# Point mutations in a minibinder against thioredoxin

The target was thioredoxin from *Pandoraea commovens*: MNNVTTISDFAQFRTFIIETDKLTVACFEQCSSTADKQFAAEFEAIANKYCDSARFLKAYLNECENVANDLGIQTTPTAVFFKDGKEVWNVPGVTPELLSQSIDYVLKN

The starting design was an 89-residue minibinder: MTVEEVLELFREELGEEPYERMKKIVEEYPEVRKAVESFAKNMKRSSVVVSSEELKGESFIYGVEKDGIVIHLMVFKGRIALTIRNKNN

The site comprised a target strand from Glu87 to Pro92, nearby loops, and helical residues including Leu71, Leu98, Gln101 and Tyr105. It mixed hydrophobic surface, notably target Trp89, with polar and acidic groups. The binder faced it with four strands and a loop.

All structures and outcomes were computed rather than measured, each effect coming from a comparison of predicted interfaces. Each variant was made from and compared with the baseline, the best design up to that point.

## 1. Met74→Gln

Met74, on the binder's third strand, lay against target Trp89, Val91 and Leu98. With glutamine there, computed binding went down, and methionine was kept. The variant could not be placed reliably on the target, so a penalty for burying the polar amide was only a possibility.

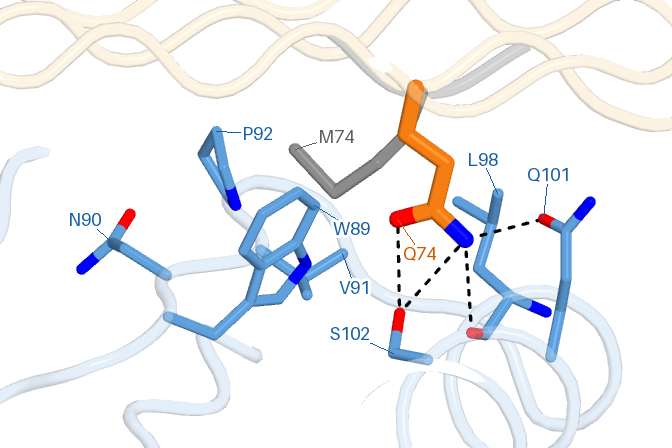
Binder Met74→Gln (old side chain gray, new orange), with target residues including Trp89, Val91 and Leu98 in blue. Each close-up shows one of several predicted models, with close polar atoms joined by dashes; the text counts only contacts that most of the models share.

## 2. Ile61→Arg

Ile61, on the binder's second strand, contacted target Trp89, Gln101 and Tyr105. Arginine was computed to be unfavorable and was set aside. No dependable complex emerged, but a charged group may have suited the two aromatic rings less than a compact hydrocarbon did.

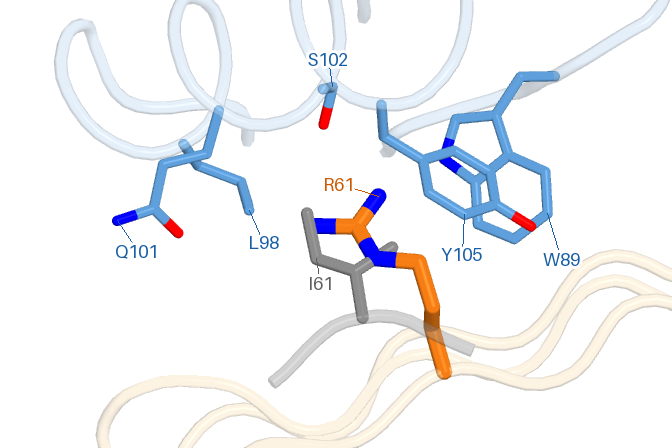
Binder Ile61→Arg with target Trp89, Gln101 and Tyr105.

## 3. His72→Leu

The binder's His72 rested on target Trp89 from the third strand. Leucine sent computed binding sharply down, so histidine stayed. The binding geometry became uncertain, perhaps because leucine lacks histidine's flat ring and hydrogen-bonding nitrogens.

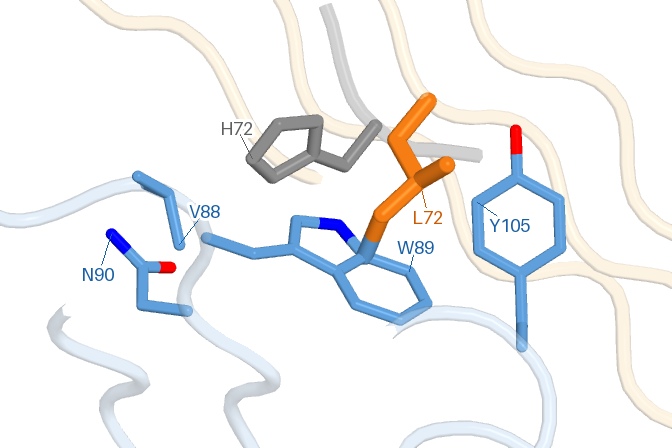
Binder His72→Leu with target Val88, Trp89 and Asn90.

## 4. Val49→Ala

Val49, on the binder's first strand, only grazed target Pro92 and Gly93. Computed binding went up greatly with alanine, and this variant became the baseline. Ala49 settled against target Gly93, while binder Phe76 gained contact with target Leu98. Removing the branched side chain probably let the sheet sit more closely against the target loop.

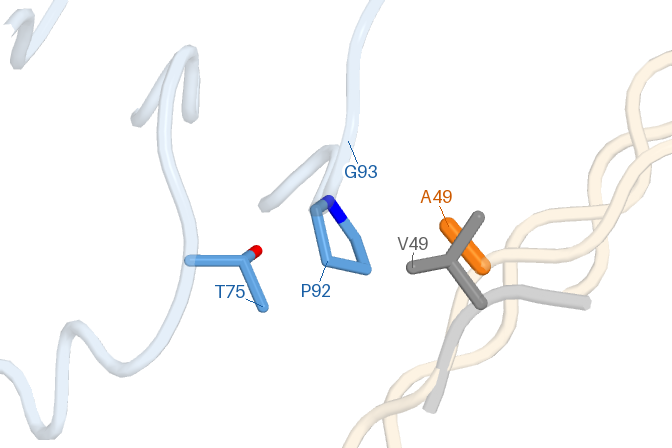
Binder Val49→Ala with target Thr75, Pro92 and Gly93.

## 5. His72→Ile

Binder His72, the neighbor of target Trp89, was next changed to isoleucine. The variant was expected to be a much weaker binder and was dropped. Like the leucine variant, it had no reliable placement, suggesting that aliphatic bulk could not replace the polar ring.

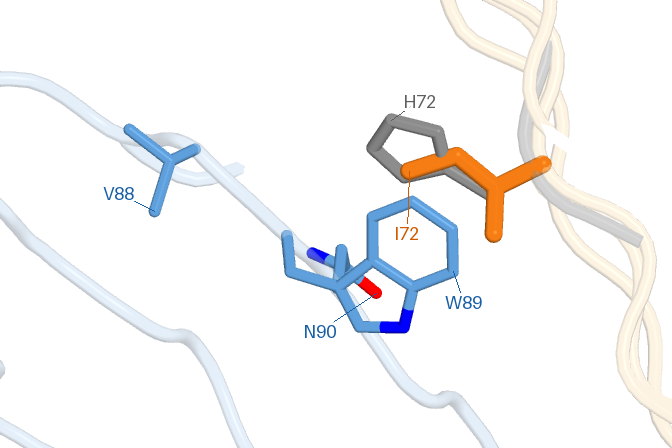
Binder His72→Ile, laid onto the earlier design's pose, with target Val88, Trp89 and Asn90.

## 6. Tyr62→Leu

Tyr62, on the binder's second strand, made only glancing contact with target Trp89 and Tyr105. Leucine was computed to be highly unfavorable, leaving the baseline unchanged. Leu62 had no consistent target partner, although binder Ser59 gained a hydrogen bond to target Gln101. These contacts did not explain so large a loss.

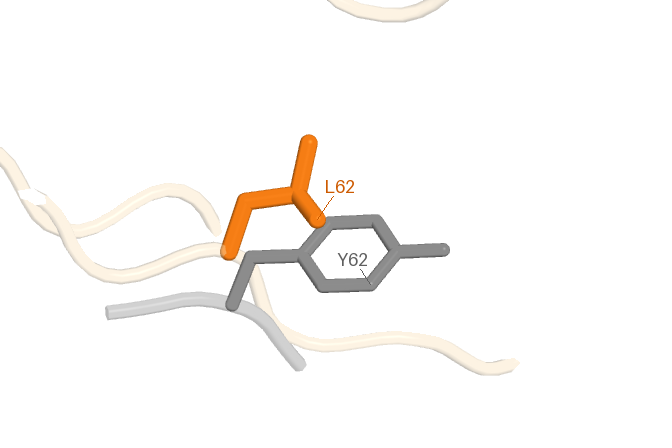
Binder Tyr62→Leu, with no target residue close enough to be drawn.

## 7. Met74→Gln

With Ala49 now present, binder Met74 still touched target Trp89, Val91 and Leu98. This time glutamine raised computed binding, and it was carried forward.

Binder Gln74 lay against target Leu98 and Gln101 and hydrogen-bonded to Gln101, Ser102 and the Leu98 backbone. Binder Ser59 also bonded to target Gln101, while binder Ala49, Ile61 and Phe76 lost some packing. Only Ala49 distinguished this variant from variant 1, so the smaller residue may have allowed a fit in which the amide found partners.

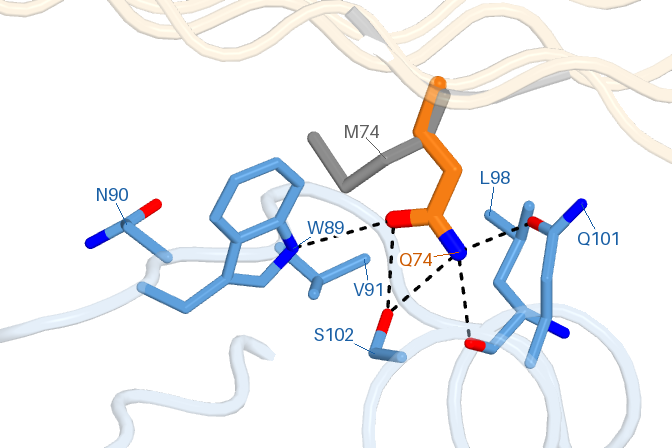
Binder Met74→Gln with target Leu98, Gln101 and Ser102.

## 8. Arg45→Lys

Arg45, in a binder loop, leaned on target Leu71, hydrogen-bonded to its backbone and formed a salt bridge with target Glu87. Computed binding fell with lysine, so arginine remained. Lys45 kept both polar interactions, and binder Ser47 gained a hydrogen bond to the target's own Gln74, but the packing against Leu71 disappeared. Positive charge alone was apparently insufficient.

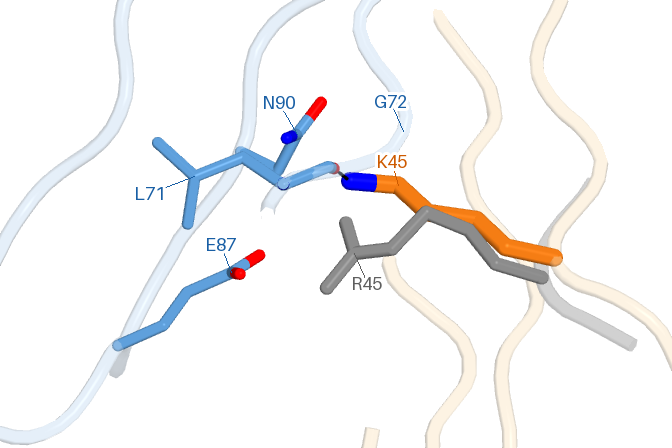
Binder Arg45→Lys with target Leu71, Gly72 and Glu87.

## 9. Arg45→Phe

Phenylalanine then replaced the binder arginine that linked target Leu71 and Glu87. The mutation was computed to be strongly unfavorable and was discarded. Phe45 touched only target Gly72. Despite some new contacts elsewhere, binder Thr83 lost its hydrogen bond to target Asn90, and binder Arg85 lost its packing and backbone hydrogen bond with target Glu87. The disturbance thus seemed to spread into the fourth strand.

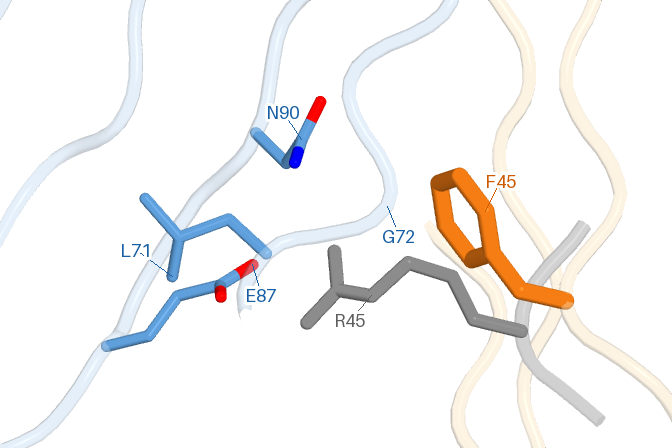
Binder Arg45→Phe with target Leu71, Gly72, Glu87 and Asn90.

## 10. Gln74→Val

Binder Gln74 hydrogen-bonded to target Leu98, Gln101 and Ser102. On mutation to valine, computed binding dropped steeply, and glutamine was retained. No trustworthy arrangement was predicted; a short, nonpolar side chain presumably could not replace those links to the helix.

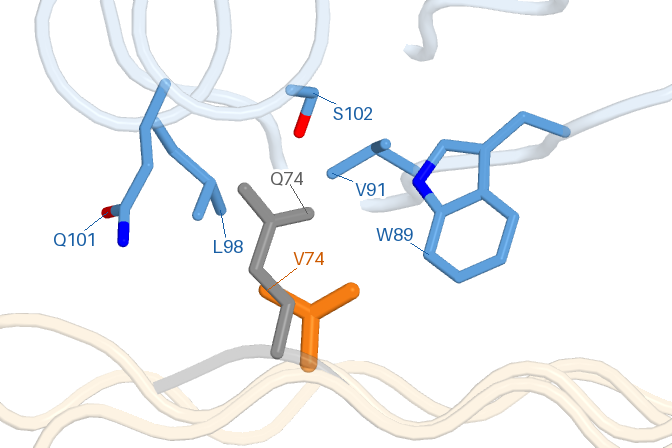
Binder Gln74→Val with target Leu98, Gln101 and Ser102.

## 11. Thr83→Ser

Thr83, on the binder's fourth strand, touched target Asn90 and hydrogen-bonded to it. The serine variant was expected to be a stronger binder and became the baseline.

Ser83 kept the contact without the hydrogen bond, and binder Gln74 lost its bond to target Ser102. In exchange, binder Ala49 regained target Gly93, and binder Ile61 met target Gln101 and Ser102. Removing a methyl group may have improved packing across the sheet enough to outweigh the lost bonds.

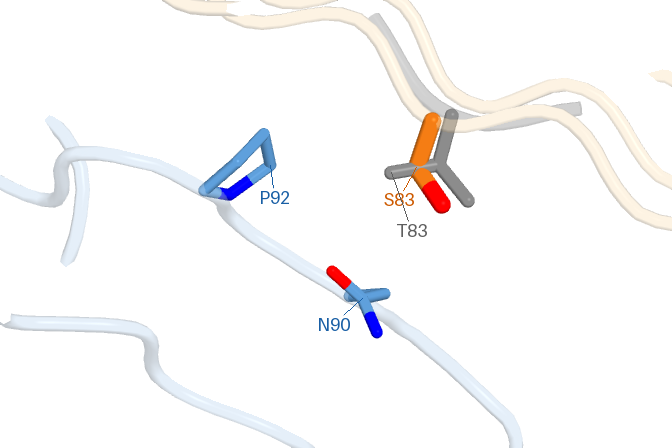
Binder Thr83→Ser with target Asn90 and Pro92.

## 12. Ala81→Asp

Ala81, also on the binder's fourth strand, sat against target Pro92. Aspartate drove computed binding far down and was not adopted. The complex was poorly defined, plausibly because a larger, charged group was hard to bury against the proline ring.

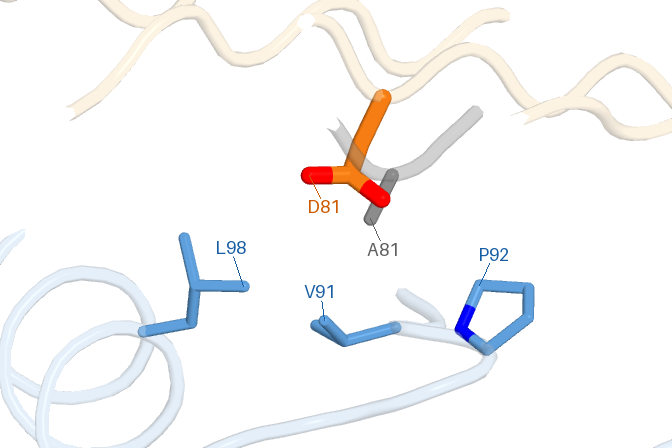
Binder Ala81→Asp with target Val91, Pro92 and Leu98.

## 13. Gln74→Val

In the Ser83 baseline, binder Gln74 contacted target Trp89, Val91 and Leu98 and hydrogen-bonded to Trp89, Gln101 and the Leu98 backbone. Valine was again computed to be very unfavorable and was rejected. It touched Trp89 and Leu98 but missed Val91 and made none of those bonds, suggesting that both reach and polarity mattered.

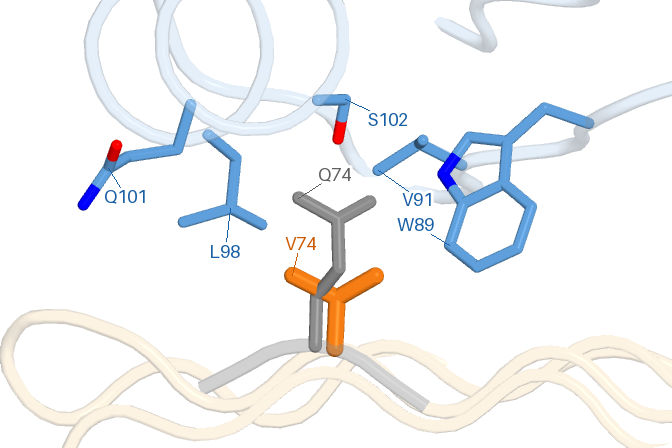
Binder Gln74→Val with target Trp89, Val91 and Leu98.

## 14. Arg45→Gln

Binder Arg45 now contacted target Gly72 as well as Leu71 and Glu87. Glutamine lowered computed binding, and the baseline stood. The neutral amide preserved the Gly72 contact and the bond to the Leu71 backbone, so the cost probably lay in the lost salt bridge and Leu71 packing.

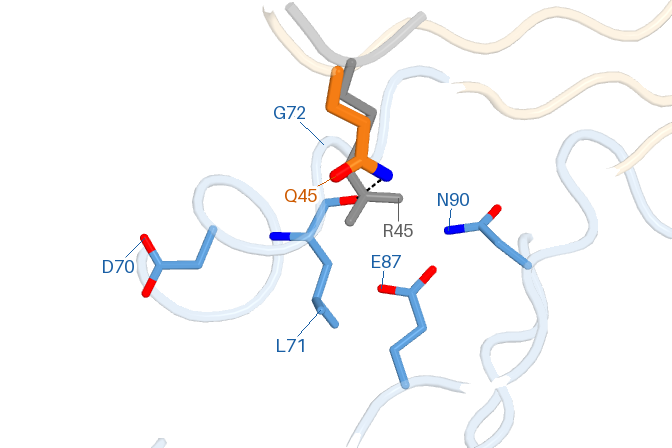
Binder Arg45→Gln with target Leu71, Gly72 and Glu87.

## 15. Arg45→Lys

Lysine was retested in the Ser83 baseline, where binder Arg45 spanned target Leu71, Gly72 and Glu87. A weaker binder was again predicted, and arginine stayed. Lys45 held Gly72 and the Leu71 backbone but lost the Leu71 packing and, this time, the salt bridge. Arginine's longer side chain and broad guanidinium group likely spanned these partners more easily.

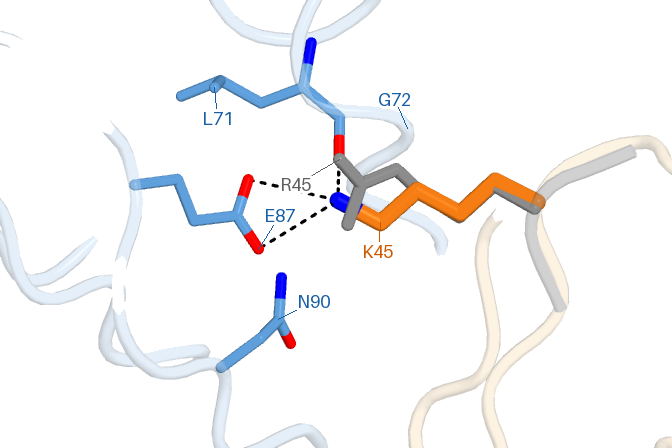
Binder Arg45→Lys with target Leu71, Gly72, Glu87 and Asn90.

## 16. Arg45→Ile

The same binder arginine, bonded to target Leu71 and Glu87, was changed to isoleucine. Computed binding went down, and the mutation was not kept. Ile45 reached only target Gly72, and binder Arg85 lost its bond to the target Glu87 backbone. Hydrophobic contact seemed unable to make up for arginine's reach and polar interactions.

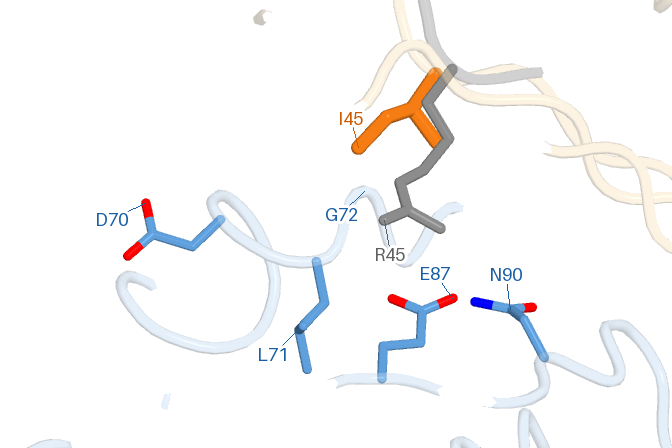
Binder Arg45→Ile with target Leu71, Gly72 and Glu87.

## 17. Gln74→Met

Binder Gln74, hydrogen-bonded to target Trp89, Leu98 and Gln101, was returned to methionine. The reversal was computed to be unfavorable, so glutamine remained. Met74 covered target Trp89, Val91 and Leu98 without those bonds, and binder Ser59 and Val75 lost their hydrogen bonds to target Gln101. In this background, the amide appeared to support a wider polar network.

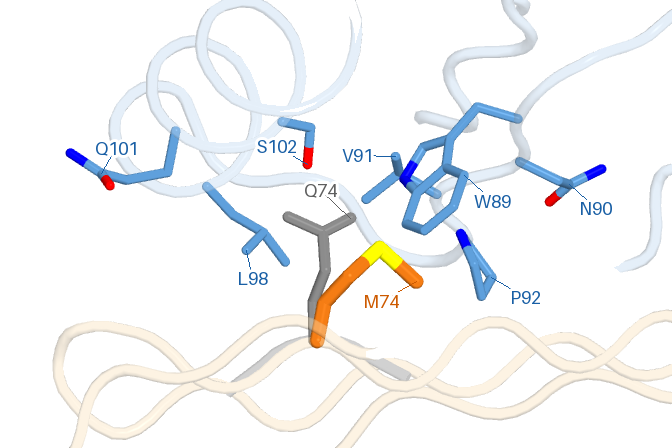
Binder Gln74→Met with target Trp89, Val91, Leu98 and Gln101.

## What the target wants from a binder

The best design was variant 11, combining Val49→Ala, Met74→Gln and Thr83→Ser: MTVEEVLELFREELGEEPYERMKKIVEEYPEVRKAVESFAKNMKRSSVAVSSEELKGESFIYGVEKDGIVIHLQVFKGRIALSIRNKNN

Its interface was confidently predicted, and it was expected to be a much stronger binder than the starting design.

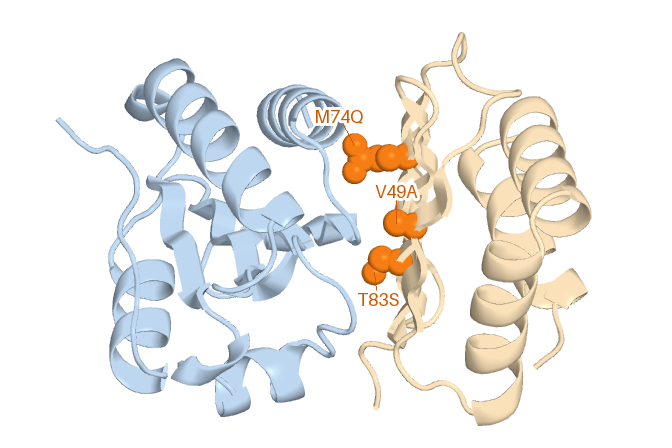
The final complex, with the target pale blue, the binder pale orange and side chains that differ from the start as orange spheres.

Around target Trp89 and the adjacent helix, the predictions favored hydrophobic isoleucine at binder position 61, histidine at 72 and glutamine at 74. In the final model, His72 both touched target Trp89 and hydrogen-bonded to the target Asn90 backbone. Binder Gln74 likewise combined packing with hydrogen bonds, although it surpassed methionine only once Ala49 was present. Between target Leu71 and Glu87, arginine at binder position 45 outperformed every replacement tried.

Opposite target Asn90, Pro92 and Gly93, the predictions favored the small binder residues Ser83, Ala81 and Ala49. They disfavored arginine at binder position 61, aspartate at 81, aliphatic side chains at 72 and valine at 74. They also favored keeping binder Tyr62 over leucine, even though it made little contact with the target.